# Mutating a minibinder against a Pseudomonas Hpt domain-containing protein

Target sequence: MKAPWVSGLERSAPDRPDAPGSFQLSAEDKRVLTHMFLETSHEDLQLLECALLGAQPGEVLHRVHRLHGAALTAGATPMLAELESFERVLREAAHIPTDSQERLIRLRQQLAQYQQR

Starting binder sequence: MRLVEEWAEERGYEIVKATRLSEDRVAALVEVDPDDPKGMMFIIVVRDDDGREAVIISALGEDDPENRAILDDLRAFVAERLN

Computed backbone of the complex, before any changes:
Amino acid sequence: MKAPWVSGLERSAPDRPDAPGSFQLSAEDKRVLTHMFLETSHEDLQLLECALLGAQPGEVLHRVHRLHGAALTAGATPMLAELESFERVLREAAHIPTDSQERLIRLRQQLAQYQQR
Amino acid sequence: MRLVEEWAEERGYEIVKATRLSEDRVAALVEVDPDDPKGMMFIIVVRDDDGREAVIISALGEDDPENRAILDDLRAFVAERLN
């Protein structure tokens, strides 16, 4: 068994890590995770639109929550203030706010801004 | 990936999306708390040459102590079942 990471091994360097607790993600890993974020967020925005059209408050909250958590994890800064506000209003009111469609439009624009980076 | 799926089922977490990065690597997006936006995590699972699974933590949420605790739980879950 090789000695632990005393030699300064990093994820970018070792071929066979000794099941360590943390490594830095490669640039390729980050691109794949960003692609997963974009894919799931486009899907969730579509489902959010459907939930708004169907007047389904629980599903609206579910989709906003998923978008919010994913955006936090991915660091999608343009979307965070809107998602935080939207989720807060949905949890406090327990009904669909009258400005929800405007919020959806802003979220779509913000995701597009993130993708253009 | 089987152990991550078992872990998520036992803990009541949802694997939202999973994709294969390579023969030995899988990435997953996991929802661990439906009431907390910080309860979403990107995880990479790597299998070594012995066929054992090792959990490599997504950097997108790695700095958060709560996410780290959850990932440590996954690591312990996997290690417990590899023995």

Every structure and binding outcome below comes from computation, and none has been measured in an experiment.

## Design 1: I56→E

It seems that I56→E, when placed in the starting binder, is favorable to predicted binding. On the binder's fourth strand, I56 rests against target F23, whereas glutamate only brushes target G21 and S22. Elsewhere, binder K17 settles against target E39, and binder D33 loses a backbone hydrogen bond to target H65. These contacts don't clearly explain the gain, but this design becomes the incumbent, the base for further mutations.

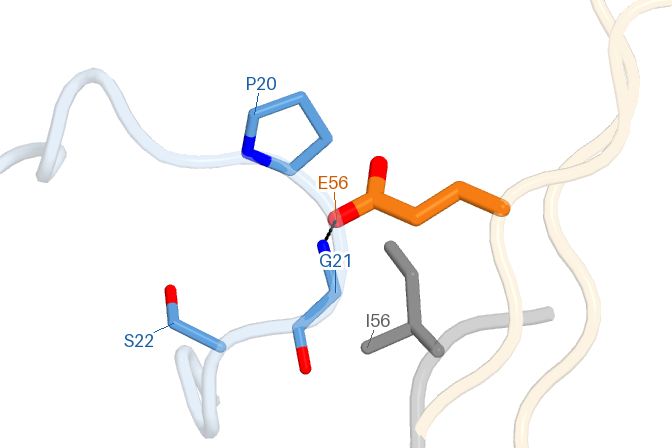
I56→E near target P20, G21 and S22, with the old binder overlaid on the new pose, the old side chain gray, the new one orange and target residues blue. Here and below, any dashes link polar atoms that lie close in one sampled model; some don't hold up in repeat predictions, and the text doesn't count them.

## Design 2: R25→F

In terms of predicted binding, R25→F makes the binder inferior to the incumbent. R25, on the second strand, lies just within reach of target D29, while the phenylalanine variant cannot be placed reliably. A positive charge probably suits that acidic neighbor better than an aromatic ring does. R25 stays.

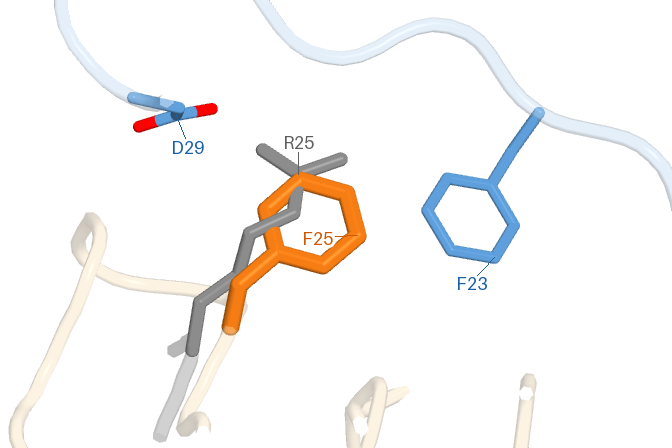
R25→F with target F23 and D29.

## Design 3: L60→Q

From what the model says, L60→Q likely enhances binding. Leucine on the fourth strand leans on target T73; with glutamine, the binder repositions and this side chain meets target L25 and L33. Binder F42 also leaves T73 for target L25 and V32. The benefit may come from this new fit against a hydrophobic patch. Q60 joins E56 in the incumbent.

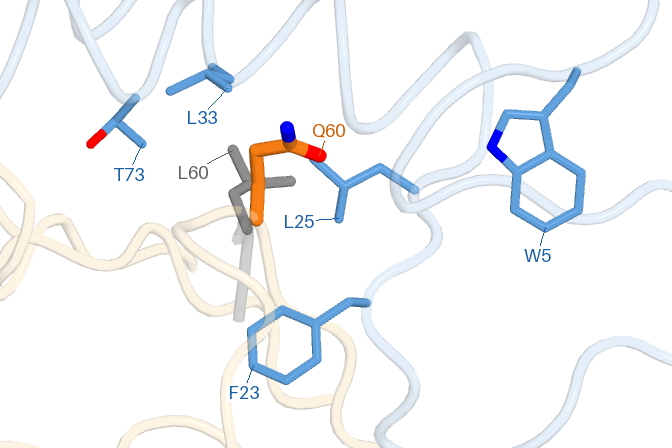
L60→Q among target F23, L25, L33 and T73.

## Design 4: G61→D

If G61→D were made, binding would be expected to suffer. The loop glycine grazes target F23, but aspartate finds no lasting partner. The binder moves, and its Q60 separates from target L33. The loop may need glycine's small size or backbone freedom, and G61 is retained.

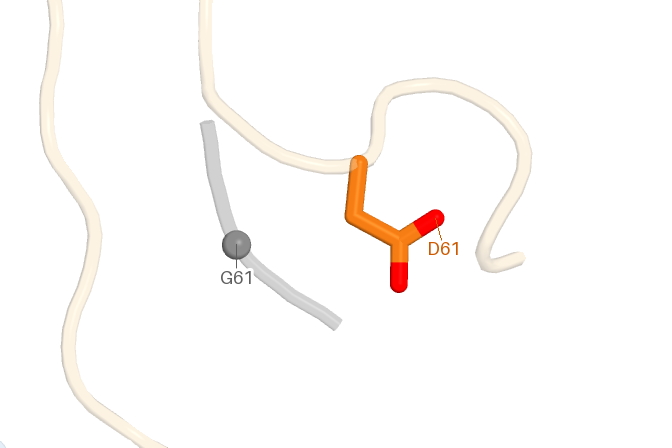
G61→D with the old binder overlaid on the new pose and no target residue close enough to draw.

## Design 5: F42→L

Carrying F42→L, the binder is predicted to bind the target less readily. From the third strand, F42 spans target L25, V32, L33 and M36. Leucine, in an altered pose, keeps only L33. Although still hydrophobic, it appears too small to cover the same surface, so the incumbent keeps its ring.

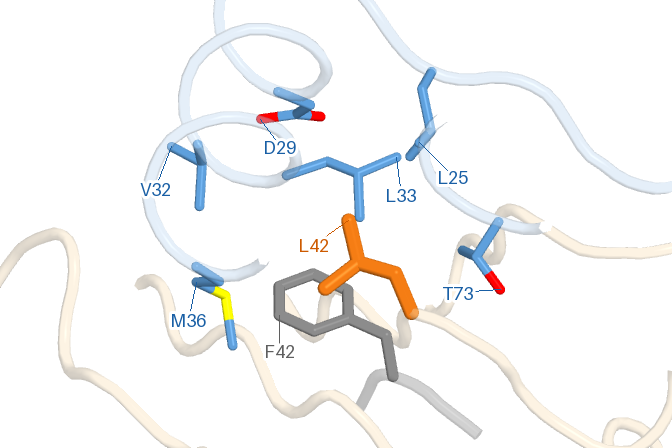
F42→L facing target L25, V32, L33 and M36.

## Design 6: E14→D

With E14→D in place, the binder is predicted to bind about as before. Either acid on the first strand forms a salt bridge with target R66, suggesting that charge matters more here than reach. The binder does move, taking its Q60 away from target L25 and L33, at no apparent cost. E14 remains.

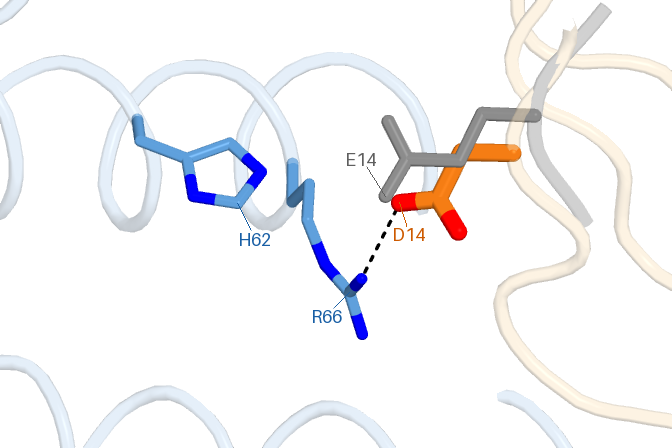
E14→D beside target H62 and R66.

## Design 7: M40→F

Placed in the incumbent, M40→F seems favorable to modelled binding. Methionine on the third strand lies against target G69 and A70, with a backbone hydrogen bond to target T73. Phenylalanine instead covers target H65, R66 and G69. Glycine leaves a shallow hollow on a helix, which a flat ring plausibly fills well. F40 is carried forward, even though binder K17 loses its salt bridge to target E43.

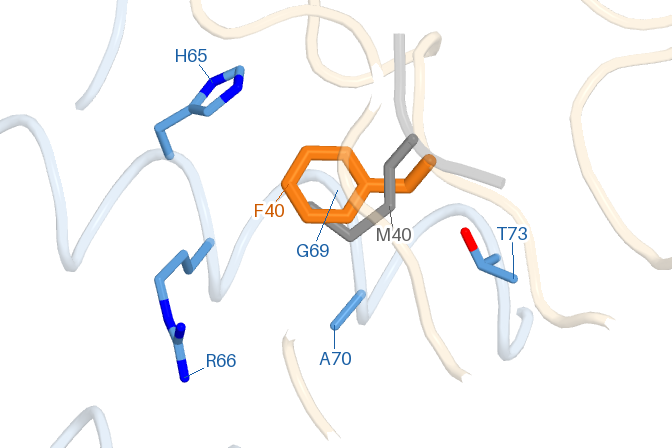
M40→F with target H65, R66, G69, A70 and T73.

## Design 8: A59→I

For binding the target, A59→I is predicted to leave the binder inferior to the incumbent. On the fourth strand, alanine sits at the edge of target F23, Q24 and L25; isoleucine skims only L25. The binder is displaced, and its Q60 loses a hydrogen bond to the backbone of target T73. A branched side chain may be too bulky here. A59 stays.

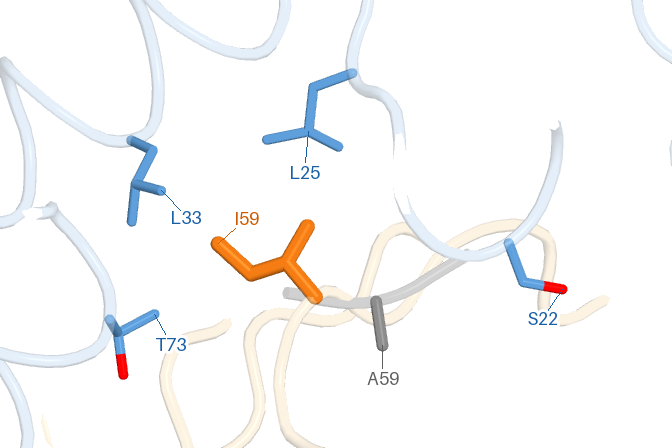
A59→I near target S22, L25, L33 and T73.

## Design 9: Q60→G

According to the model, Q60→G likely has little effect on binding. Glutamine's packing against target L25 and L33 and its hydrogen bond to the T73 backbone give way to glancing contacts with target F23, L25 and T73. Since glycine does about as well, the earlier gain may owe more to removing leucine than to adding glutamine. The incumbent keeps Q60.

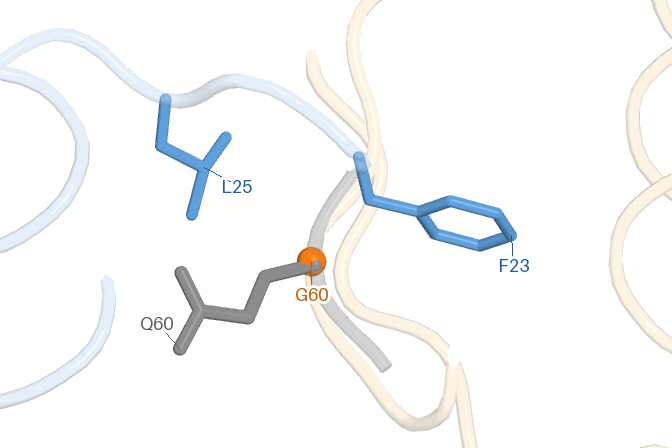
Q60→G near target F23 and L25, with the old binder overlaid on the new pose.

## Design 10: L29→Y

If L29→Y were made, predicted binding would be severely compromised. Leucine on the second strand contacts target T73, and tyrosine reaches target M36 as well. But the binder reorients: its E14 and D33 lose hydrogen bonds to target H62 and H65, and its V16 leaves target T40. The larger ring probably pries neighboring contacts apart. L29 is kept.

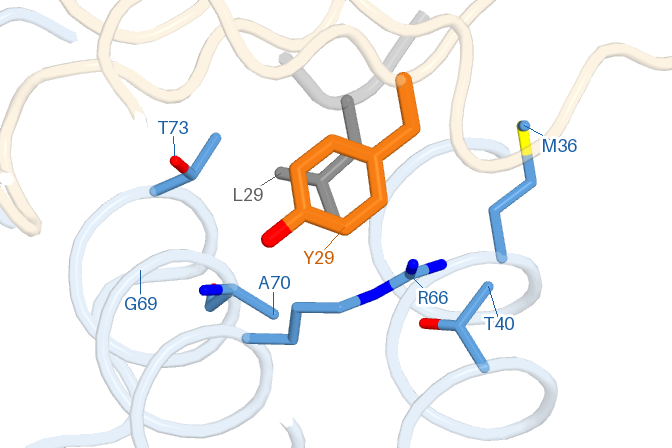
L29→Y among target M36, T40, A70 and T73.

## Design 11: D63→V

Given D63→V, the binder is expected to bind the target less readily. The loop aspartate lies against target F23, while valine meets target W5 in a changed pose. Binder E56 ends up near target D29, a like charge, and binder E14, V16 and F42 lose contacts with target H62, R66 and M36, respectively. The new hydrophobic contact apparently cannot repay these costs, and D63 stays.

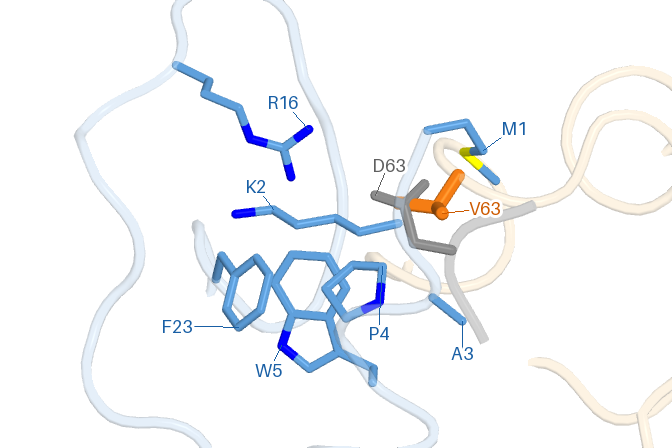
D63→V with target M1 through W5, R16 and F23.

## Design 12: D35→T

Once D35→T is introduced, the modelled binder holds the target much as before. Aspartate in this loop forms a salt bridge with target R91, whereas threonine makes only faint contact with target H65, E87 and R91. The bridge seems dispensable, perhaps because water competes for both charges. With no gain, D35 remains.

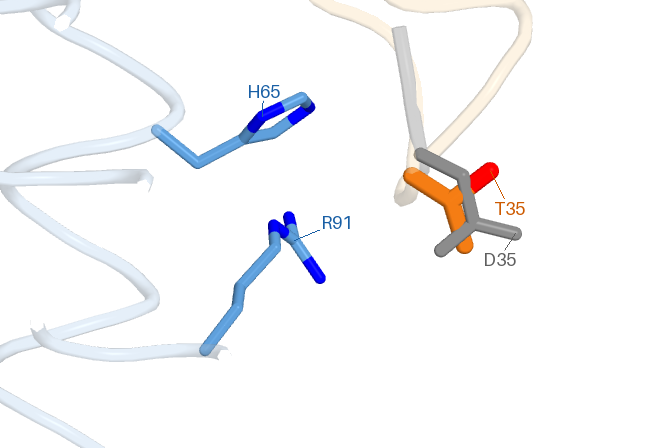
D35→T beside target H65 and R91.

## Design 13: F40→H

It seems that F40→H, placed in the incumbent, is highly unfavorable to predicted binding. Phenylalanine covers target H65, R66 and G69, but histidine holds on to nothing consistently. As the binder moves, it gains some contacts but loses those from its E14 to target H62 and its V16 to target T40, along with its D35 salt bridge. Histidine is more polar than either methionine or phenylalanine, so the site probably favors a hydrophobic surface. F40 stays.

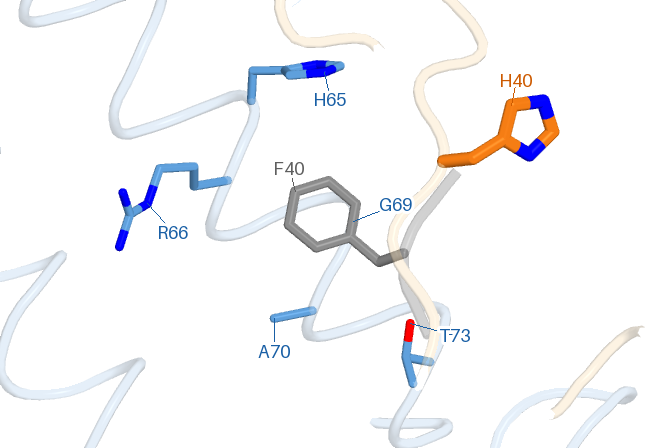
F40→H with target H65, R66, G69, A70 and T73.

## Design 14: D48→E

In terms of computed binding, D48→E puts the binder on par with the incumbent. This loop aspartate only just reaches target R11, and glutamate has no persistent partner. The position looks peripheral, which would explain why a longer acid changes so little. D48 is retained.

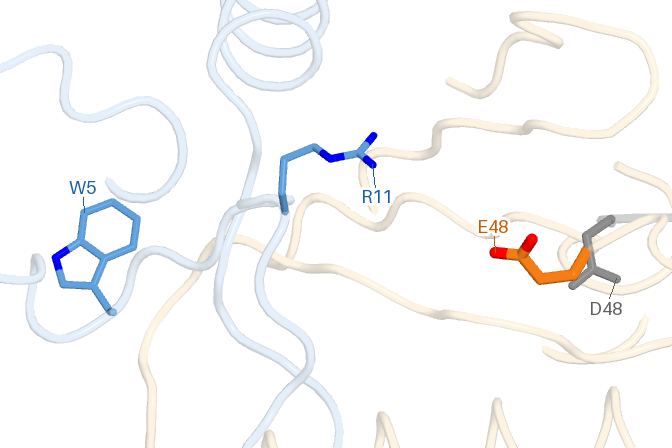
D48→E near target W5 and R11.

## Design 15: A59→R

The model indicates that A59→R likely diminishes binding sharply. Alanine's light contacts with target F23, Q24 and L25 vanish, and arginine merely grazes target T73. The repositioned binder regains the salt bridge from its K17 to target E43, but its E14, V16 and L29 lose target H62, T40 and T73, respectively. Together with the isoleucine result, this suggests there is little room at position 59. Alanine stays.

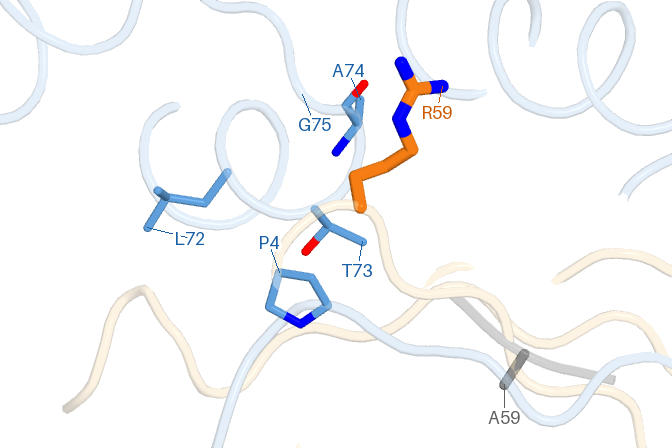
A59→R near target P4 and L72 through G75, with the old binder overlaid on the new pose.

## Design 16: E31→A

If E31→A were made, binding would be expected to improve. Glutamate on the second strand lies against target H65 and hydrogen bonds to it, while alanine makes no stable contact. Binder P34 also loses a backbone hydrogen bond to that histidine. The contacts alone don't explain the gain; perhaps partly burying the charge costs more than its bond returns. A31 joins the incumbent.

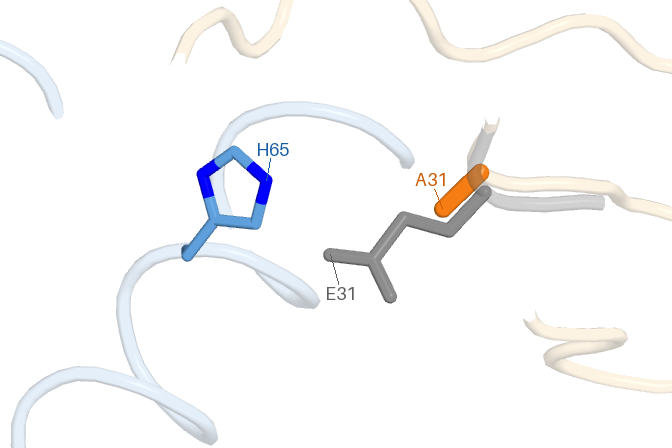
E31→A next to target H65.

## The resulting binder

The best design combines I56→E, L60→Q, M40→F and E31→A. It is predicted to bind far better than the starting binder, and its interface is modelled with confidence.

Final sequence: MRLVEEWAEERGYEIVKATRLSEDRVAALVAVDPDDPKGFMFIIVVRDDDGREAVEISAQGEDDPENRAILDDLRAFVAERLN

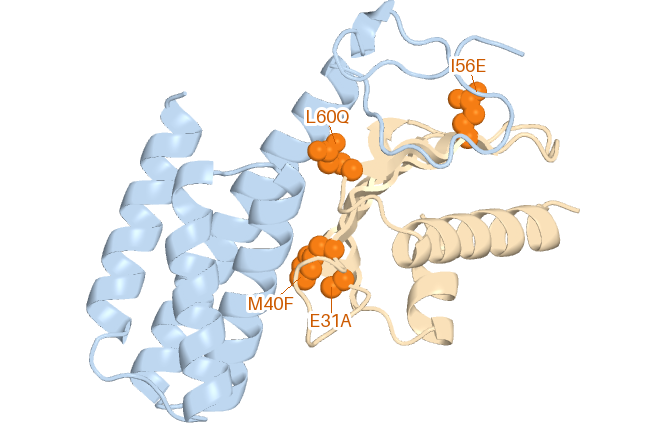
The whole final complex, with the target pale blue, the binder pale orange and side chains that differ from the start as orange spheres.

## What this target wants from a binder

The predictions favor two hydrophobic rings on the binder's third strand. F40 covers target H65, R66 and G69, doing better than methionine and far better than histidine. F42 spans target L25, V32, L33 and M36, where leucine falls short.

Nearby, they favor restraint in size. Binder L29 fits against target A70 and T73, and tyrosine there is very costly. Binder A59 rests on target F23 and shares a backbone hydrogen bond with target Q24, a close approach that isoleucine and especially arginine seem to obstruct. In the following binder loop, G61 is preferred to aspartate and D63 to valine.

Charged positions need individual attention. Binder R25, opposite target D29, is favored over phenylalanine, and either acid at binder position 14 pairs with target R66. The salt bridge from binder D35 appears optional, and alanine beats glutamate at binder position 31.

Finally, the predictions discourage adding hydrophobic bulk indiscriminately. On the binder, glutamate is favored over isoleucine at 56, and glutamine over leucine at 60, where glycine does about as well as glutamine. A new contact, like the one tyrosine makes at 29, can accompany much weaker predicted binding when the rest of the interface moves.